Mutational analysis of a minibinder against a Burkholderia Fis family transcriptional regulator

The site on this Fis family transcriptional regulator from Burkholderia is largely helical and intersperses nonpolar side chains with acidic, basic and amide groups. A binder, here a 77-residue helical minibinder, must cover the greasy surface without leaving buried polar groups unpaired. All structures and outcomes below come from evaluating computer-generated complexes, not from measurement.

Target sequence: MKRRQLSKAQLLPLPADYQRRMQLRHHLALASLRAAQASPEQLALLLSTIQIAYLLRAPAAGTAREADEALFQRAEQTLERCYARLSEGVPVLLLEHERGDLERIVTDYDARLAALPAHRYADAQAQLHHHVFTGRSPIPARRPLAA

Starting binder sequence: DELEDEILESFRALFYIIQFLVWFKNFLDFLSSTSSSEEEEEEIEEEIKKLGEEIERVARRRLRRIAKRAVDRILSA

A model of the two together, with the target as the first chain:
Amino acid sequence: MKRRQLSKAQLLPLPADYQRRMQLRHHLALASLRAAQASPEQLALLLSTIQIAYLLRAPAAGTAREADEALFQRAEQTLERCYARLSEGVPVLLLEHERGDLERIVTDYDARLAALPAHRYADAQAQLHHHVFTGRSPIPARRPLAA
Amino acid sequence: DELEDEILESFRALFYIIQFLVWFKNFLDFLSSTSSSEEEEEEIEEEIKKLGEEIERVARRRLRRIAKRAVDRILSA
């Protein structure tokens, strides 16, 4: 049975210049969104960012897992609403809690990106590819029981 | 009604198509940053361009259907 063998490059952190470029892109997109000037491409970048951050999150158990999922679910809904408003030509204004959700995810993602081995990032990107190609989010939909 | 729901779903589908294109460009940047082979980079870029073109064709087809349905609704009102 062939097993995947990791090269030395795959065990190293992400290249520093790539990290800096991605961090610039994420923070510029977030700043543009806070200024109601985000483009559709910047909203899409943030959508991918939160979905990759979800795939890279440390596993949690119990109520901590539910809280993590809720954070990412809210952030995804926020970005979808922002896109809908942008498509209608309406100013996109974030509520304080929406801003907080996105900032928390991006900040945690930047820290994780800096510590992550390249192969873990590549694996998460491959997982996201599958979801994006089929038009499905890797973040589970919340389905509260309706009375 | 059913047409409004289809229009909203089509805009969501377009958003995820734009997301796919942006994701692909950033993933190519990642692969180029970790690659030591120029031939490998060219092959990957070519495959991504082919996929991006196909996705763009699908997005344009969906956008044309959305526009046609919206125009047909206006003309029949």
């Amino acid at each position: 049975m062939k097993r995947r063998q990791l090269s030395k490059a795959q065990l190293l952190p992400l290249p520093a210049d790539y990290q800096r470029r991605m961090q610039l892109r994420h923070h510029l997109a977030l700043a543009s969104l806070r200024a109601a000037q985000a483009s559709p491409e910047q909203l899409a970048l943030l959508l991918s960012t939160i979905q990759i951050a979800y795939l890279l999150r440390a596993p949690a158990a119990g109520t901590a897992r539910e809280a993590d999922e809720a954070l990412f679910q809210r952030a995804e809904q926020t970005l979808e609403r922002c896109y809908a408003r942008l498509s209608e030509g309406v100013p996109v204004l974030l509520l304080e809690h929406e801003r907080g959700d996105l900032e928390r995810i991006v900040t945690d993602y930047d820290a994780r990106l800096a510590a992550l081995p390249a192969h873990r990032y590549a694996d998460a990107q491959a997982q996201l590819h599958h979801h994006v190609f089929t038009g499905r989010s890797p973040i589970p939909a919340r389905r509260p029981l309706a009375a | 009604d059913e047409l409004e729901d289809e229009i909203l779903e089509s805009f969501r589908a377009l958003f995820y198509i734009i997301q796919f294109l942006v994701w692909f460009k950033n993933f190519l940047d990642f692969l180029s940053s970790t690659s030591s082979s120029e031939e490998e980079e060219e092959e990957i870029e070519e495959e991504i361009k082919k996929l991006g073109e196909e996705i763009e064709r699908v997005a344009r087809r969906r956008l044309r259907r959305i526009a046609k349905r919206a125009v047909d609704r206006i003309l029949s009102a």

In the starting model, binder helix 1 runs along the site, from R12 beside target E80 to T34 beside target P15. Mutations always refer to the binder. Each step modifies the running best, and its mutations are carried forward only where stated.

With Q19W, F20M and D29W applied, binding is predicted to be greatly reduced. Originally, binder Q19 hydrogen-bonds to target S48 and Q51, F20 rests on target H129, V132 and F133, and D29 forms salt bridges with target R21 and R25. The variant cannot be placed reliably, but tryptophan is plausibly a poor substitute at both polar positions.

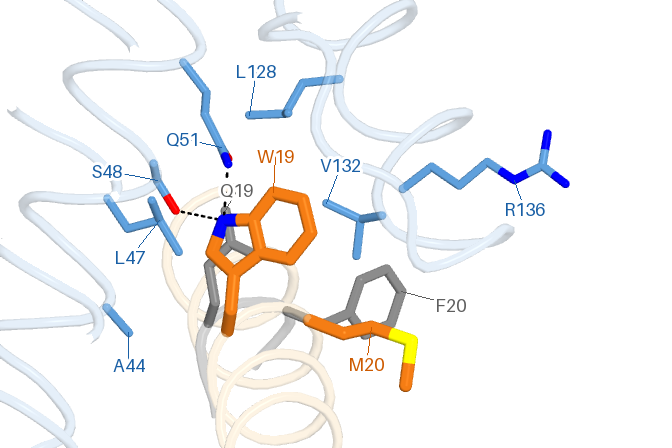
Q19W and F20M near target S48, Q51 and V132, with old side chains gray, new ones orange and target residues blue. These views use one predicted model apiece and draw its polar contacts as dashes; the text goes by what most predictions agree on, which may be fewer bonds.

According to the prediction, the L14F, F15L, N26S variant binds far worse than the running best. Binder L14 only grazes target Y83, whereas F15 nestles among target L43, A44, L47, L79, E80 and Y83, and N26 hydrogen-bonds to target R25. Leucine may underfill the F15 pocket, though no dependable complex is available to show it.

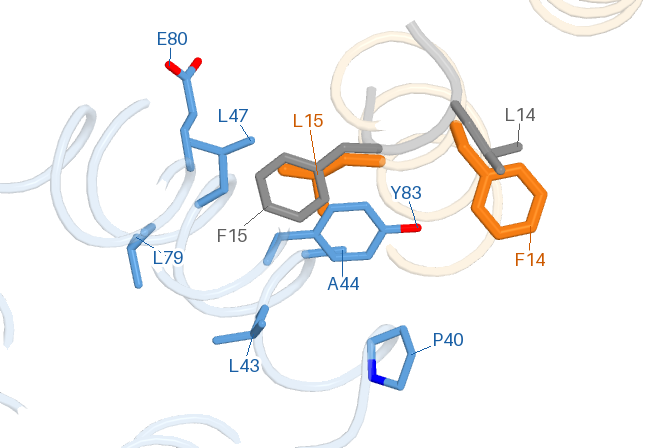
F15L and L14F near target L43, L47, L79 and Y83.

The next step tries F15Y, V22G and F30N; modelled binding drops sharply, leaving the pose uncertain. Tyrosine would bring a hydroxyl into a mostly nonpolar pocket. Glycine would weaken the helix and give up packing against target E41 and L45, and asparagine replaces a ring that lies against target L14, Y18, Y121 and A122.

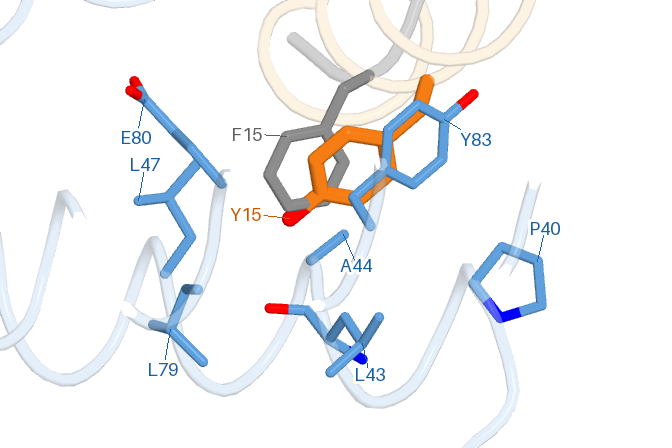
F15Y laid onto the earlier design's pose, among target L43, L47, L79 and Y83.

For I18V, Q19W and N26Y, the affinity prediction points down. Binder I18 normally touches target P40, E41 and Y83, while the other mutations replace hydrogen-bonding amides with bulky rings. Crowding is possible, but the new geometry is unresolved.

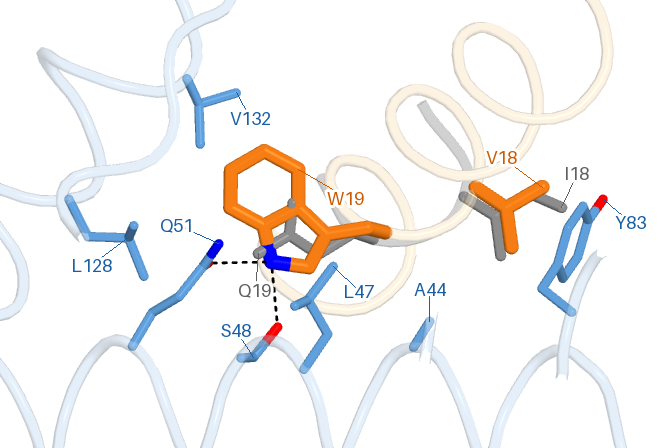
Q19W and I18V near target S48, Q51 and Y83.

After W23Y and T34S, the computed affinity is much lower. Binder W23 hydrogen-bonds to target Q125 and leans on target L128 and H129, and T34 touches target P15. Without a trustworthy model of the variant, contacts cannot explain the loss.

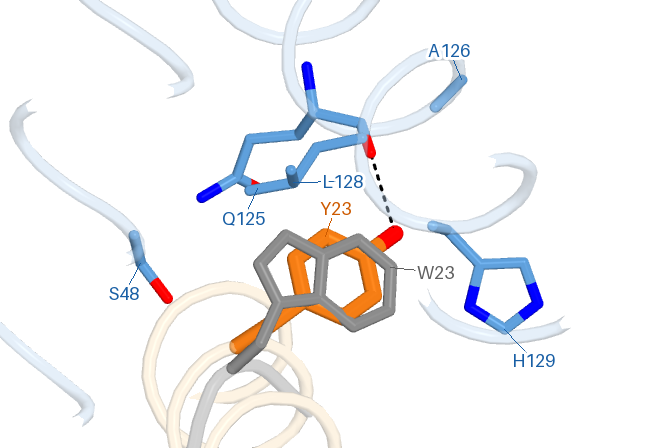
W23Y near target Q125, L128 and H129.

With F11L, L14K and F20L applied, binding is predicted to be enhanced, and all three are kept. Binder L11 settles against target Y83 and A84, where phenylalanine only skimmed Y83, and binder K14 stays peripheral. Binder L20 retains just target V132, and Y16 loses its hydrogen bond to target E80. A better fit at position 11 may outweigh these losses, although no mutation is isolated.

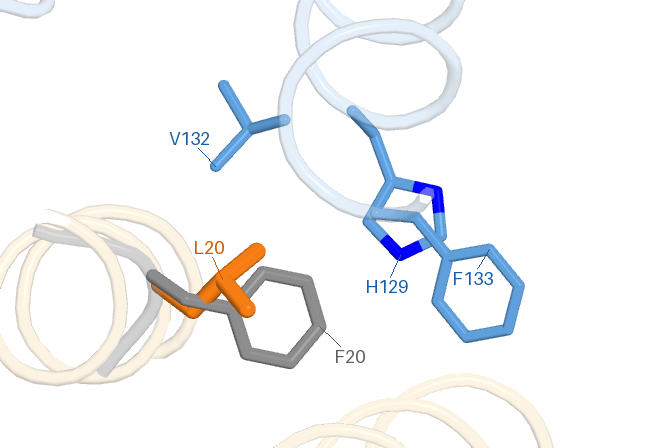
F20L beside target H129, V132 and F133.

According to the prediction, the L11V, F15L, W23F variant binds far worse than the running best. Valine keeps the same partners, but binder L15 no longer reaches target L43 and L79, and F23 cannot hydrogen-bond to target Q125. Both an underfilled pocket and the missing donor may contribute.

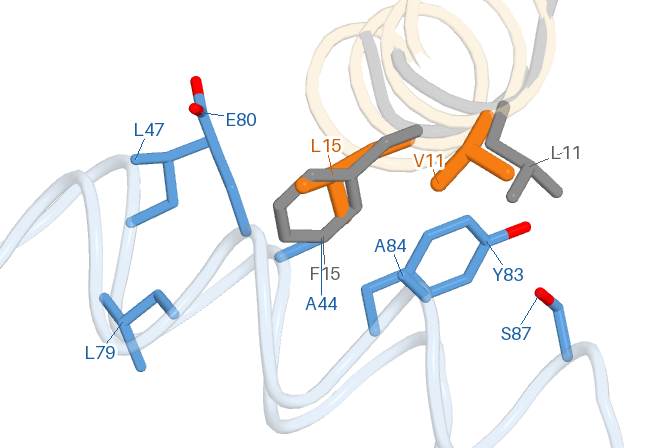
F15L and L11V near target L47, L79, Y83 and A84.

On trying L11W, D29Y and E39T, modelled binding falls steeply. Binder W11 trades target A84 for S87, and position 39 makes no lasting contact. Binder Y29 packs against target Y18 and R21 but forfeits the salt bridges to target R21 and R25, suggesting that this basic patch prefers a carboxylate.

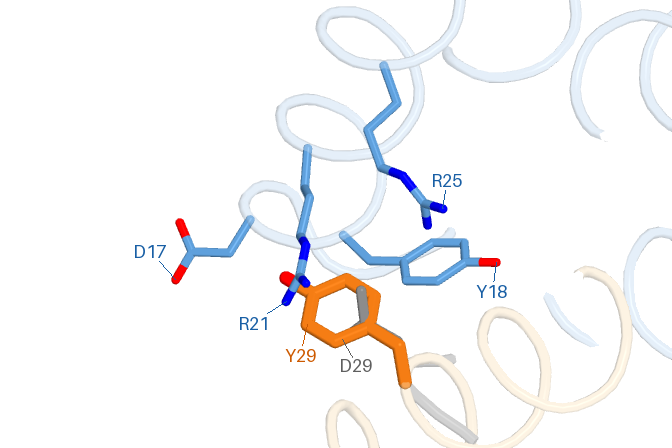
D29Y beside target Y18, R21 and R25.

For E42A, E46R and R62Q, the affinity prediction is essentially flat, so the running best stands. Positions 42 and 46, on binder helix 2, have no persistent target partners. Glutamine loses the hydrogen bond from binder R62 to the target V132 backbone, which appears dispensable in this setting.

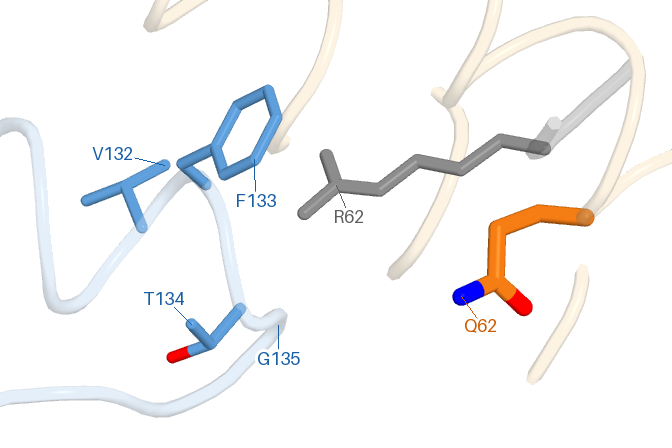
R62Q near target V132, F133 and T134.

After F15V, N26S and R62K, the computed affinity is much lower, and no reliable pose emerges. Valine is far smaller than phenylalanine and less favorable in a helix, making it a likely contributor, while serine may fall short of target R25.

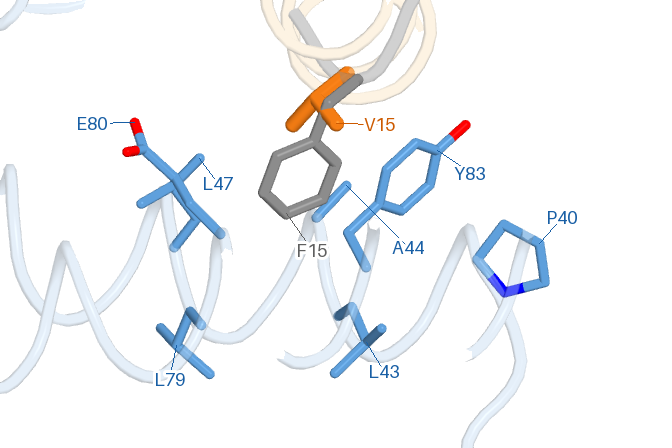
F15V among target L43, L47, L79 and Y83.

With W23Y and F27L applied, binding is predicted to be enhanced, and both are retained. Binder Y23 leaves target Q125, hydrogen-bonds to target H129 and lies against V132 and F133 as well, while binder L27 only brushes Q125. Binder Y16 regains its bond to target E80, and N26 loses its bond to target R25. Since W23Y fared badly alongside T34S, its value seems to depend on context, perhaps on the smaller leucines now at binder positions 20 and 27.

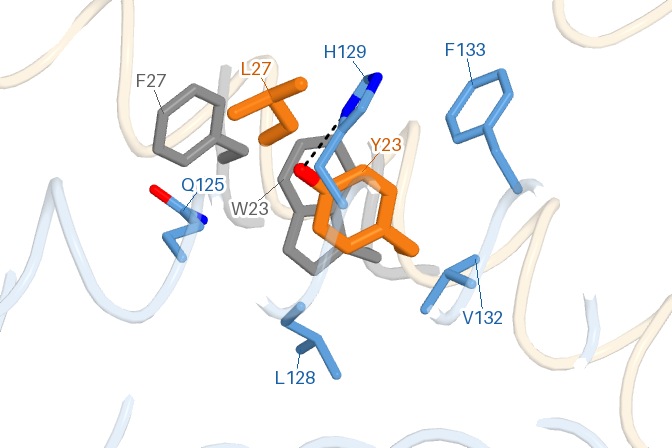
W23Y and F27L near target Q125, H129, V132 and F133.

According to the prediction, the R12K, E54A, R62K variant binds far worse than the running best. Binder K12 loses the salt bridge to target E80, K62 loses the backbone bonds to target V132 and F133, and Y23 loses its bond to target H129. Binder A54 still touches target F133. Charge alone apparently cannot replace the reach and hydrogen-bonding geometry of arginine.

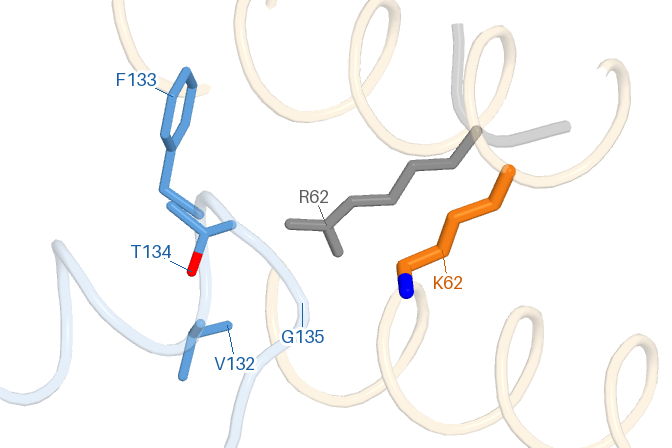
R62K near target V132, F133 and G135.

The next step tries Q19Y, Y23F and L27A; modelled binding drops sharply. Binder Y19 bonds to target Q51 but no longer to S48, and binder F23 lacks the hydroxyl that engaged target H129. Position 27 remains marginal. The salt bridge from binder R12 to target E80 also disappears, hinting that the helix shifts.

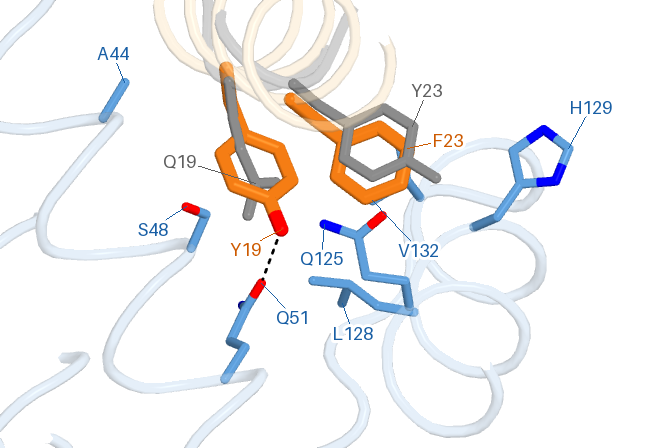
Q19Y and Y23F near target S48, Q51 and H129.

For Y16R, N26D and I55V, the affinity prediction points up, and all three are carried forward. Binder R16 replaces hydrogen bonds to target E76 and E80 with salt bridges, and D26 turns a glancing contact into a salt bridge with target R25. Binder V55 stays on target F133. Charge complementarity is a reasonable explanation, though the shares cannot be separated.

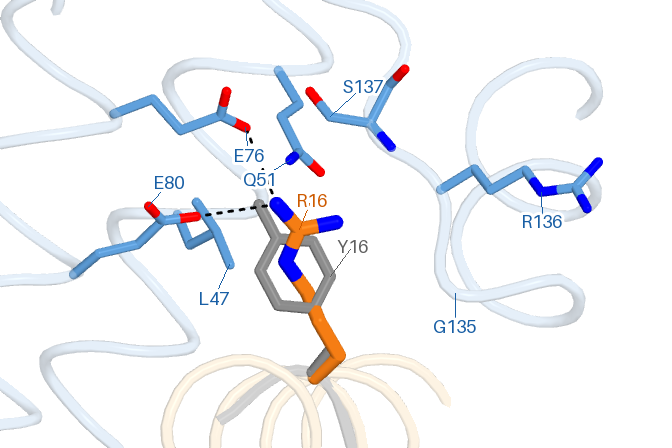
Y16R beside target L47, E76 and E80.

After F15L, R16Y and Q19N, the computed affinity is lower. Leucine again misses target L43 and L79, and the shorter binder N19 reaches target S48 but not Q51. Hydrogen bonds from binder Y16 to target Q51 and E76, and new ones from binder D26, seem insufficient compensation.

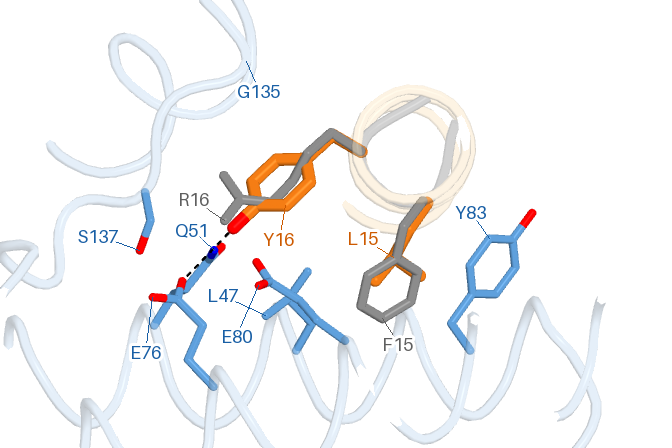
F15L and R16Y near target L47, Q51, E76 and Y83.

With I18M, L20T and R62N applied, binding is predicted to be greatly reduced. Binder M18 loses target Y83, T20 loses target V132, and N62 makes no bonds to the target backbone. Binder Y23 also gives up its bond to target H129 and its contact with V132, so loosening around that valine may be the main cost.

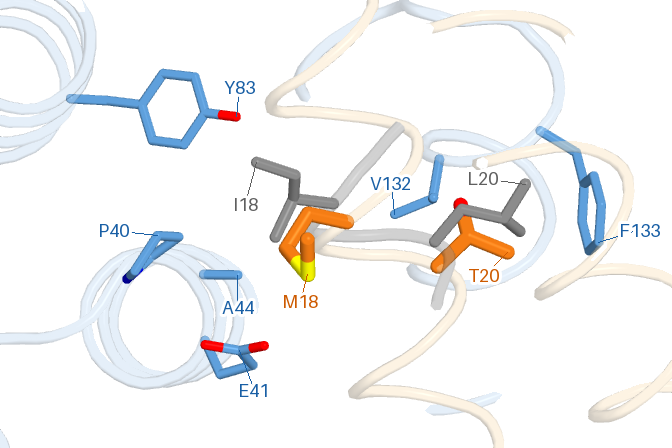
I18M and L20T near target P40, Y83, V132 and F133.

According to the prediction, the R16Y, I18L, L28S variant binds better than the running best, and it is adopted. Binder Y16 gives up the salt bridges but hydrogen-bonds to target E76 and E80 and packs against target L47. Binder L18 keeps target P40, E41 and A44 while losing Y83, and position 28 has no stable contact. Elsewhere, binder D26, L27 and F30 pick up target M22, L14 and D17, respectively. The reversion suggests that position 16 does not require a positive charge.

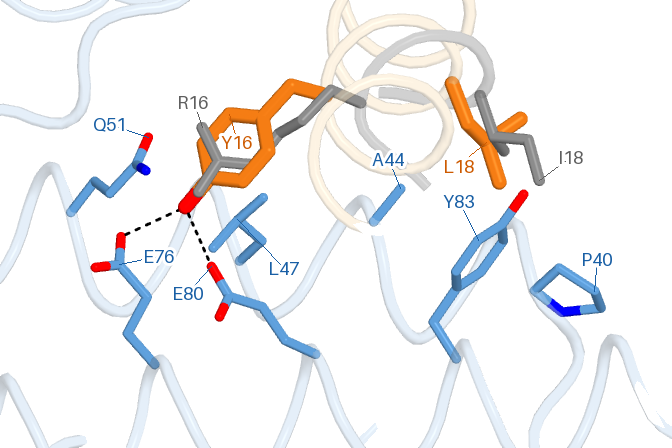
R16Y and I18L near target P40, L47, E76 and E80.

This design is the best overall, with a confidently modelled interface and far better predicted binding than the start. It carries F11L, L14K, I18L, F20L, W23Y, N26D, F27L, L28S and I55V.

Final binder sequence: DELEDEILESLRAKFYILQLLVYFKDLSDFLSSTSSSEEEEEEIEEEIKKLGEEVERVARRRLRRIAKRAVDRILSA

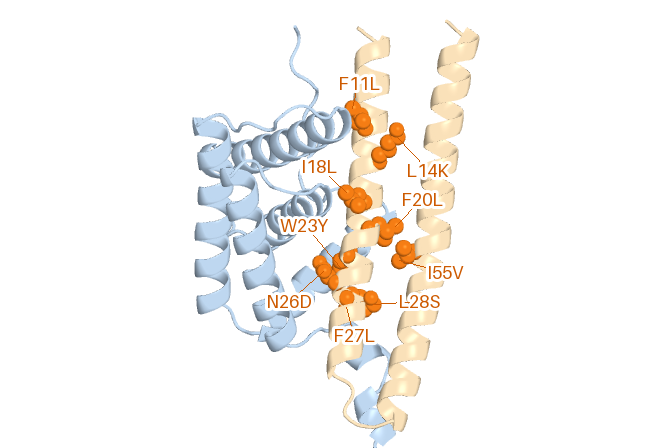
The final complex, with the target pale blue, the binder pale orange and side chains that differ from the start as orange spheres.

Although mutations were only tested in groups, the predictions favor a binder whose first helix carries the interface, with F15 filling the pocket lined by target L43, L47, L79 and Y83, and Q19 spanning target S48 and Q51. They favor arginine at 12 and tyrosine or arginine at 16 opposite the target's acidic E76 and E80, and aspartate at 26, probably also at 29, near the target's basic R21 and R25. Leucines suit binder positions 11, 18, 20 and 27, while V22 and F30 add packing. Around target H129, V132 and F133, the preferred arrangement is binder Y23, supported from helix 2 by L51, E54, V55 and R62. The predictions argue against combinations that shrink or hydroxylate binder F15, enlarge or shorten Q19, put phenylalanine at 23, or exchange interface arginines for lysine.